Mutating a minibinder against pyruvate synthase subunit PorC

Target, bacterial PorC or a domain of it: MKMEIIMAGFGGQGIMLMGEILAHSAMLEGREVSWIPSYGPEMRGGTANCMVVISDKRIPSPIISSPDVLVAMNKPSMEKFTPMVKSGGIVILNKALIDERPARDNIKVIEVDATGIADELGNMRVANMVALGVLIGETGIVKPETVIKSIDYFLPAHRKNMMEINEKALKRGIAEVQK

Starting minibinder: QEDERLVLTLYRPDEGDPDGILRQSKIFRNEDNKYRVKVFDYNLDTGDPFELDDYEGLDLDEVEKFWREFIRRR

Backbone model:
């Protein structure tokens, strides 16, 4: 099994942290994982992305040319990366910042109001965990309980009071892809 | 077979190097849940690694500390 995931949005939306938590979870579950953040001109445009490859076999490159899953937290990221998504791939969109669907008919589009859900929980900064919840709920690539452990390891010590709200955000995202 | 298994590779685009050289950390785990971390300068275009550091006998907390420092020193 191999899954290639691009996560993208604005700087400050916790894109890097989302990818790191996913990568840590996959490592804890015994998969080989690769994580690479965006760099250079894309960062100057105020956009951020990372690429996560999770595999039962050796990963020869961290670079993803045709992702299985795209998580797009803003419109520029959706427009940039959706054309790259594999036929039959999944695109998860933050509906709060993306008011249209991509112009592709061979992908599964999942719209979630990640920012609005995070705001309901009391902190818009956990929108990344809502989106991650949608990803893991839809794909089953890692178990929710493993992700919760990874959140605890990845939050800095001065933000450990954020553990409960991040866990709630994750669970809300999982619930979005339930019936 | 192998006593150590590669479980994670982290990349850091660093120092504004235009030549596609990244700092790469390969994290291995053995059957005793001890970790080894090897650090390379990695040429993304050719796949050629150059080893810089090799840390053995780490527990998970030490790996997580390494991870934060590797990524967050910016």
């Amino acid at each position: 099994m191999k899954m290639e995931i691009i996560m993208a949005g604005f700087g400050g939306q916790g894109i890097m942290l989302m990818g790191e938590i996913l990568a840590h979870s996959a490592m804890l579950e015994g998969r080989e994982v690769s994580w690479i953040p965006s760099y250079g001109p894309e960062m100057r445009g105020g956009t951020a992305n990372c690429m996560v490859v999770i595999s039962d076999k050796r990963i020869p490159s961290p670079i993803i040319s045709s992702p299985d899953v795209l998580v797009a937290m803003n419109k520029p990221s959706m427009e940039k990366f959706t054309p790259m998504v594999k036929s039959g791939g999944i695109v998860i969109l933050n509906k709060a910042l993306i008011d249209e669907r991509p112009a592709r008919d061979n992908i599964k589009v999942i719209e979630v109001d990640a920012t609005g859900i995070a705001d309901e929980l009391g902190n818009m900064r956990v929108a990344n965990m809502v989106a991650l919840g949608v990803l893991i709920g839809e794909t089953g690539i890692v178990k929710p309980e493993t992700v919760i452990k990874s959140i605890d390891y990845f939050l800095p010590a001065h933000r450990k009071n954020m553990m409960e709200i991040n866990e709630k955000a994750l669970k809300r995202g999982i619930a979005e892809v339930q019936k | 077979q192998e006593d150590e298994r590669l479980v994670l590779t982290l990349y850091r685009p660093d120092e504004g190097d235009p030549d596609g050289i990244l700092r790469q950390s390969k994290i291995f785990r053995n059957e005793d849940n001890k970790y080894r971390v090897k650090v390379f300068d990695y040429n993304l275009d050719t796949g050629d690694p150059f080893e810089l550091d090799d840390y053995e006998g780490l527990d998970l907390d030490e790996v997580e500390k390494f991870w934060r420092e590797f990524i967050r020193r910016r």

The site combined an exposed strand of PorC, from Glu32 to Pro37, with a helical surface bearing Glu20, Ala23, His24, Met27, Tyr153 and Phe154. The binder's first strand paired with target Val33 and Trp35 through backbone hydrogen bonds, and its helix lay against the helical surface. All structures and binding effects described here are predictions, not measurements.

The first mutant, L22M, I71V and R72Q, was predicted to boost binding. Met22, on the binder's second strand, reached target Ile36 and Tyr39, where leucine had only grazed Ile36. In the helix, Val71 kept the contact with target Trp35 and added Glu20, while Gln72 gave up arginine's salt bridge to Glu20. Better packing may have outweighed that loss. This became the baseline.

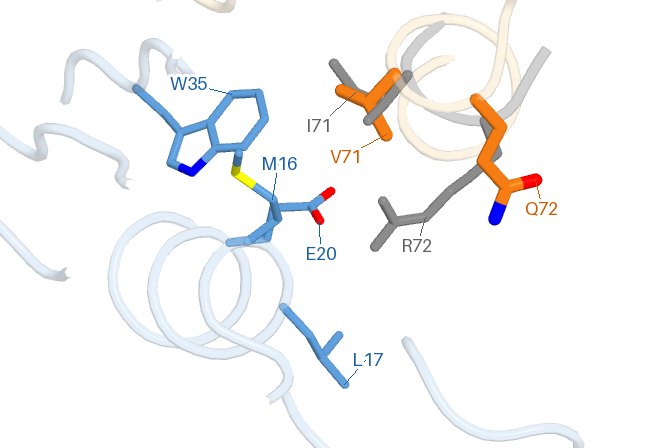
I71V and R72Q near target Glu20 and Trp35, with old side chains gray, new ones orange and target residues blue. Only one of the repeated predictions is pictured each time, with dashes for its possible hydrogen bonds; only those that persist from model to model count as bonds in the text.

T9L, Y11I and V71Y together were expected to reduce affinity sharply. The binder took a different pose: residue 11 now paired with target Val33 instead of Trp35, and Tyr71 lay against target Glu32 and Ile59. The bulky tyrosine may not have fitted the old space, though either strand mutation could also have upset the pairing.

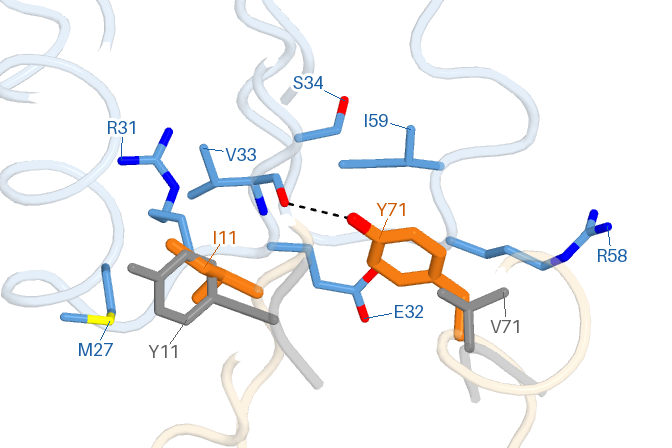
Y11I and V71Y near target Met27, Glu32, Val33 and Ile59, with the old binder laid onto the new pose.

With T9V, K26E and Y42N, the predicted effect was strongly negative. Val9 retained its strand pairing and touched target Ser34, while binder Leu44 lost target Ile36. Binder positions 26 and 42 had little contact to lose, so the interface did not readily explain so large a drop.

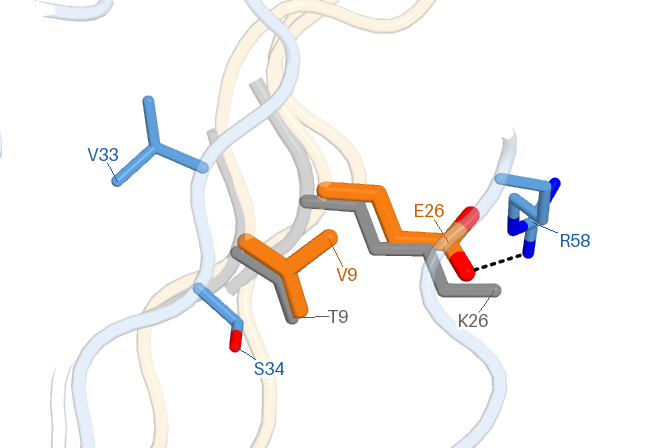
T9V and K26E, shown with target Val33, Ser34 and Arg58.

The mutant carrying Y11F, P13S and L60V ranked far lower than the baseline. Phe11 reproduced tyrosine's contacts. Ser13, in a binder loop, lost proline's light touch on target Pro37 and Tyr39, and Val60, in the helix, no longer brushed target Met27 and Leu28. These small losses hardly accounted for the result, although removing proline may have loosened the loop.

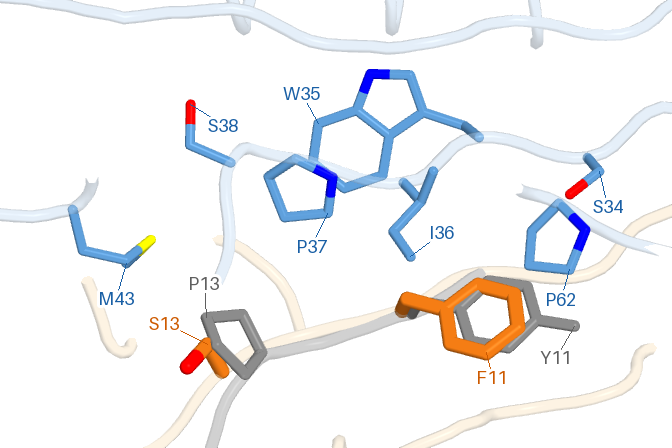
Y11F and P13S near target Trp35, Ile36, Ser38 and Pro62.

R5K with V7A left predicted binding about unchanged. On the binder's first strand, Lys5 lost the hydrogen bond to target Gly30, and Ala7 lost packing against target Met27 but stayed paired with Val33. New bonds from binder Arg29 to the target Met27 backbone and from binder Arg73 to target Glu20 may have compensated. Neither mutation was retained.

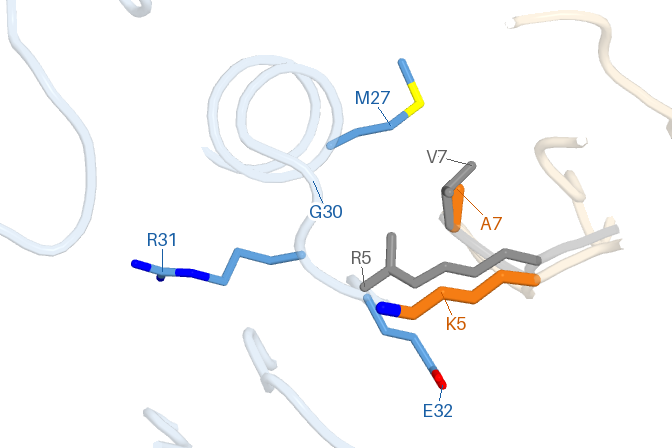
V7A and R5K beside target Met27, Gly30 and Glu32.

L6M, P18E and R29N were predicted to diminish binding greatly. Met6 only skimmed target Glu32, where leucine had packed, and Asn29 lost arginine's faint contact with target Met27 and Gly30. The pose shifted, and binder Trp67 lost its hydrogen bond to target Glu20. Binder position 18 made no lasting contact, so any effect there was probably indirect.

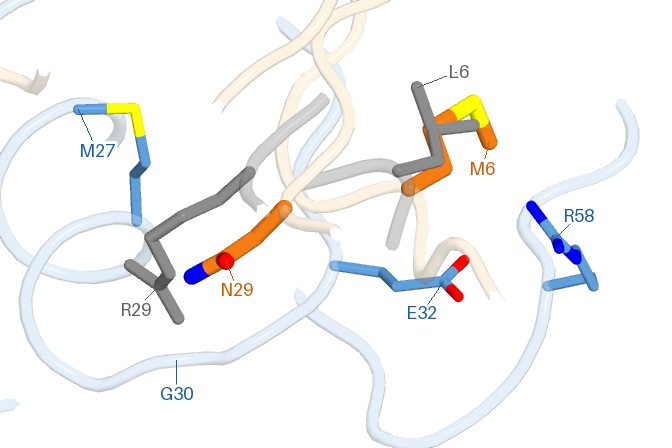
L6M and R29N near target Met27, Gly30 and Glu32.

Combining L8A and W67F was expected to enhance affinity. Ala8 kept target Met27 but released Val33. Phe67, lacking tryptophan's ring NH, lost the bond to target Glu20 and settled against Ala23, His24, Met27 and Phe154. Binder Ile27 also reached target Met27, and binder Arg68 and Val71 reached target Phe154. The two smaller side chains may have let the surfaces fit more closely. Both joined the baseline.

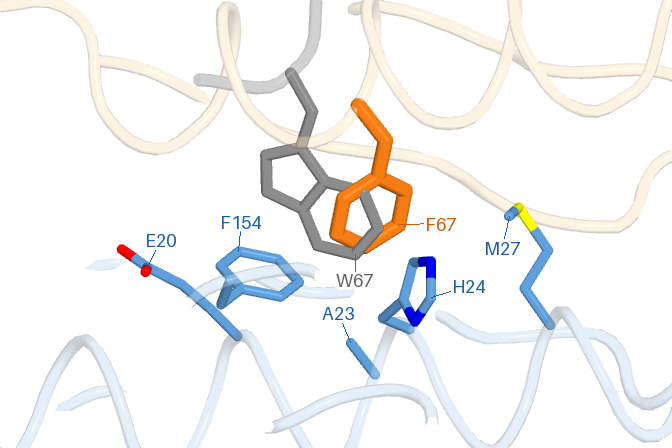
W67F among target Glu20, Ala23, His24, Met27 and Phe154.

The predicted effect of V7A, P49A and E64S was positive. This time Ala7 held on to target Met27, while Ala49 lay away from the interface. Ser64 kept glutamate's hydrogen bond to target His24 and also packed against it, though a backbone bond to Tyr153 went. Binder Leu60 now met target Leu28, and binder Asp61 bonded to target Tyr153, suggesting that the shorter serine helped seat this end of the helix. This mutant became the baseline.

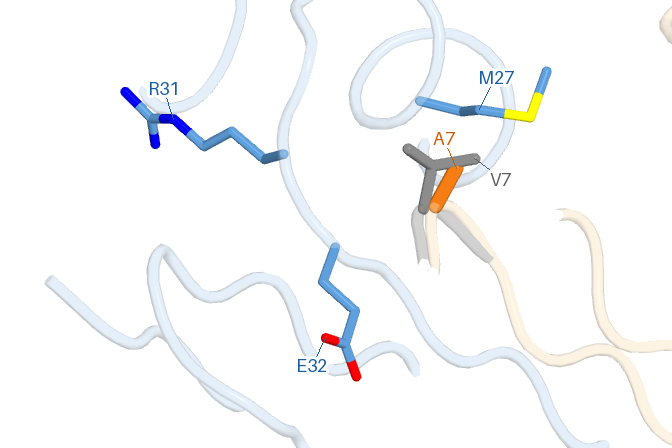
V7A beside target Met27, Arg31 and Glu32.

Y11L, D61A and S64L ranked lower. Leu11 preserved tyrosine's contacts, but Ala61 and Leu64 could not form the side-chain hydrogen bonds to target Tyr153 and His24. Leu64 took up contact with target Leu28 as binder Leu60 lost it. The added nonpolar packing apparently did not repay the polar losses.

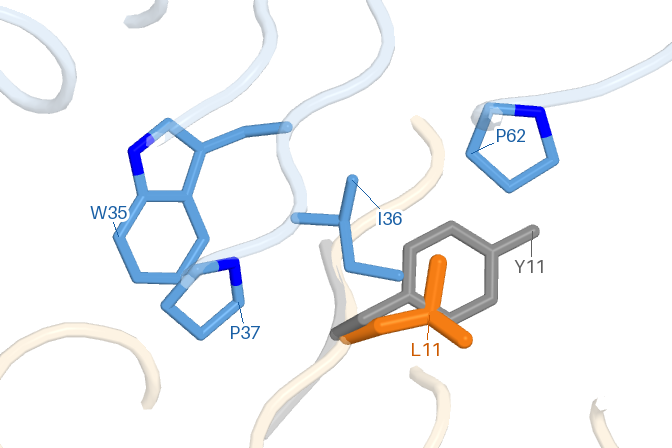
Y11L near target Trp35, Ile36 and Pro62.

A large reduction in affinity was expected for L10M with P13I. Met10, like leucine, scarcely met target Trp35. Ile13 kept target Tyr39 but lost Pro37, and binder Met22 and Leu44 both came away from Tyr39. As with P13S, replacing proline may have disturbed the loop, though neither substitution was tested alone.

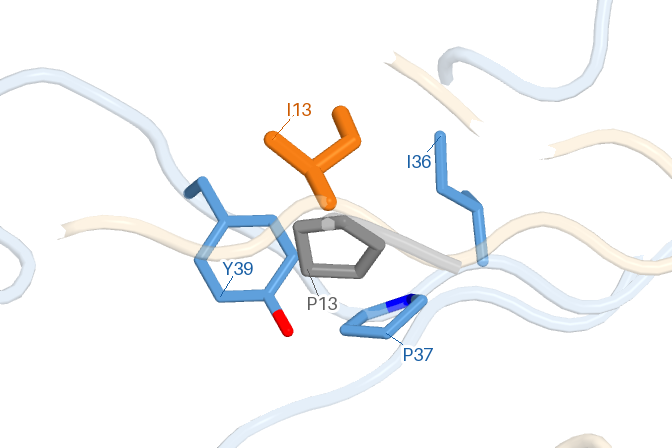
P13I beside target Ile36, Pro37 and Tyr39.

T9K, L60V and S64P were predicted to diminish binding severely. Lys9 stayed paired and added a bond to the target Ile59 backbone. Val60 traded target Leu28 for Tyr153, and Pro64 lost target His24. Hydrogen bonds from binder Asp61 and Arg68 to target Tyr153 also disappeared. Proline lacks a backbone NH and may have distorted the helix.

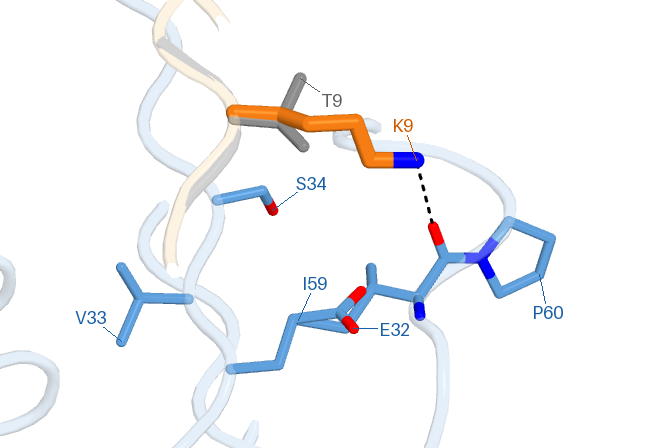
T9K near target Val33, Ser34 and Ile59.

For L6S, L10I and R29A, the predicted effect was roughly neutral, and the baseline stood. Ser6 added a hydrogen bond to target Glu32, and Ile10 remained marginal at target Trp35. Ala29 lost arginine's contacts with target Met27 and Gly30, while binder Arg5 picked up packing on Gly30. Arg29 thus seemed dispensable in this combination.

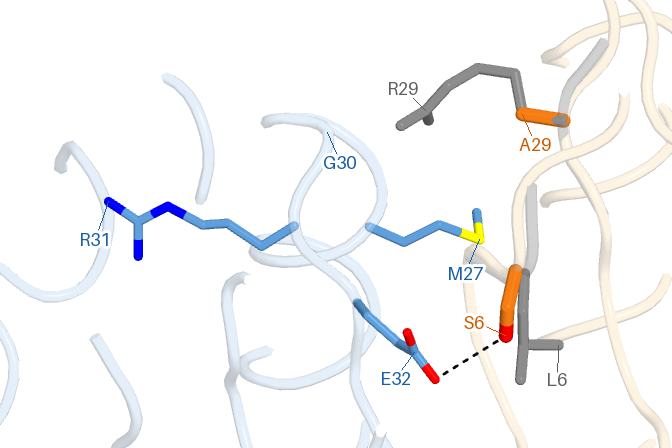
L6S and R29A near target Met27, Gly30 and Glu32.

Y11F, D53E and K65R ranked about level with the baseline and were not adopted. Phe11 again matched tyrosine against target Trp35, Ile36 and Pro62, and binder positions 53 and 65 made no stable contact. The hydroxyl appeared unnecessary, pointing to P13S or L60V as the likelier cause of the earlier drop with Y11F.

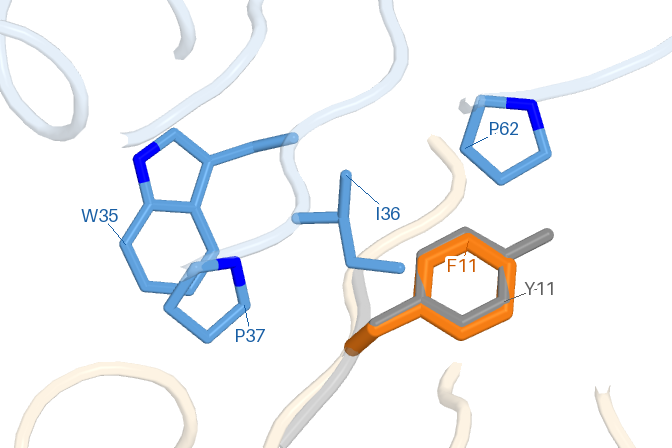
Y11F against target Trp35, Ile36 and Pro62.

Little change in affinity was expected from D61E, F67W and V71I, so the baseline stayed. Glu61 lost the hydrogen bond to target Tyr153, while Trp67 and Ile71 matched their predecessors' contacts. Binder Ala8 and Ile27 left target Met27, and binder Gln72 lost its bond to target Glu20. Either aromatic seemed acceptable at 67, so the earlier gain could not be credited to W67F alone.

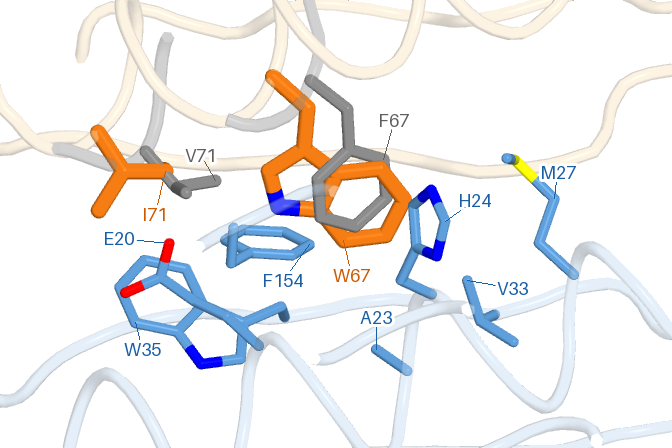
F67W and V71I among target Glu20, His24, Met27, Trp35 and Phe154.

R29F with F67L ranked much lower. Phe29 lost arginine's contacts with target Met27 and Gly30, and Leu67 kept target His24 and Phe154 but no longer reached Ala23 or Met27. Since alanine had been tolerated at 29, losing the ring at 67 was the likelier cause, although phenylalanine at 29 could have carried its own cost.

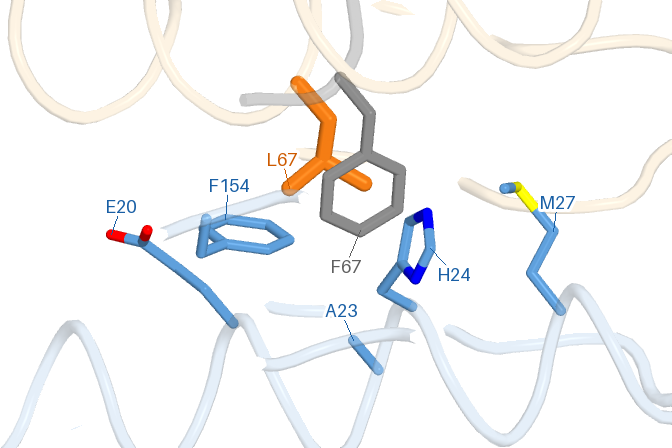
F67L among target Ala23, His24, Met27 and Phe154.

The best design carried V7A, L8A, L22M, P49A, E64S, W67F, I71V and R72Q. It ranked far higher than the start and had a confidently predicted interface.

Final sequence: QEDERLAATLYRPDEGDPDGIMRQSKIFRNEDNKYRVKVFDYNLDTGDAFELDDYEGLDLDEVSKFFREFVQRR

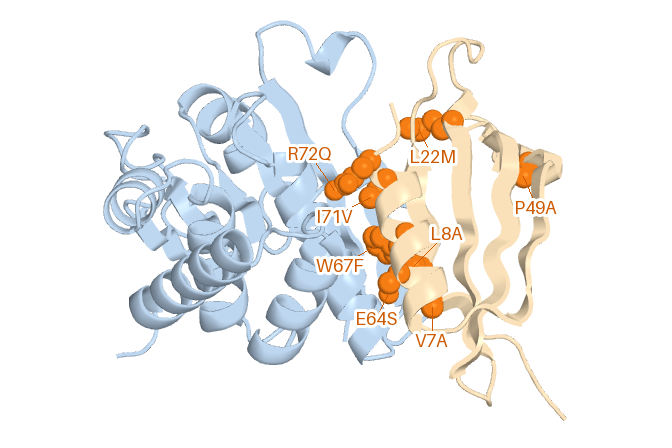
The final complex, with the target pale blue, the binder pale orange and side chains differing from the start as orange spheres.

The predictions favored a binder strand that pairs with target Val33 and Trp35 through positions 7, 9 and 11. Alanine sufficed at binder positions 7 and 8, beside target Met27, and tyrosine or phenylalanine at 11 covered target Ile36 and Pro62. Binder Pro13, Met22 and Leu44 supplied nonpolar packing around target Ile36, Pro37 and Tyr39.

On the binder helix, they favored an aromatic ring at 67 spanning target Ala23, His24, Met27 and Phe154, and valine or isoleucine at 71 against target Trp35. Short polar residues at 61 and 64 suited target Tyr153 and His24, with binder Leu60 on target Leu28. Neutral glutamine at 72 could serve target Glu20 without a salt bridge.

Binder changes to avoid were replacing Thr9 or Pro13, valine at 60, leucine or proline at 64, leucine at 67 and tyrosine at 71. Each appeared only in lower-ranking mutants, but always with other mutations, so their individual costs remained uncertain.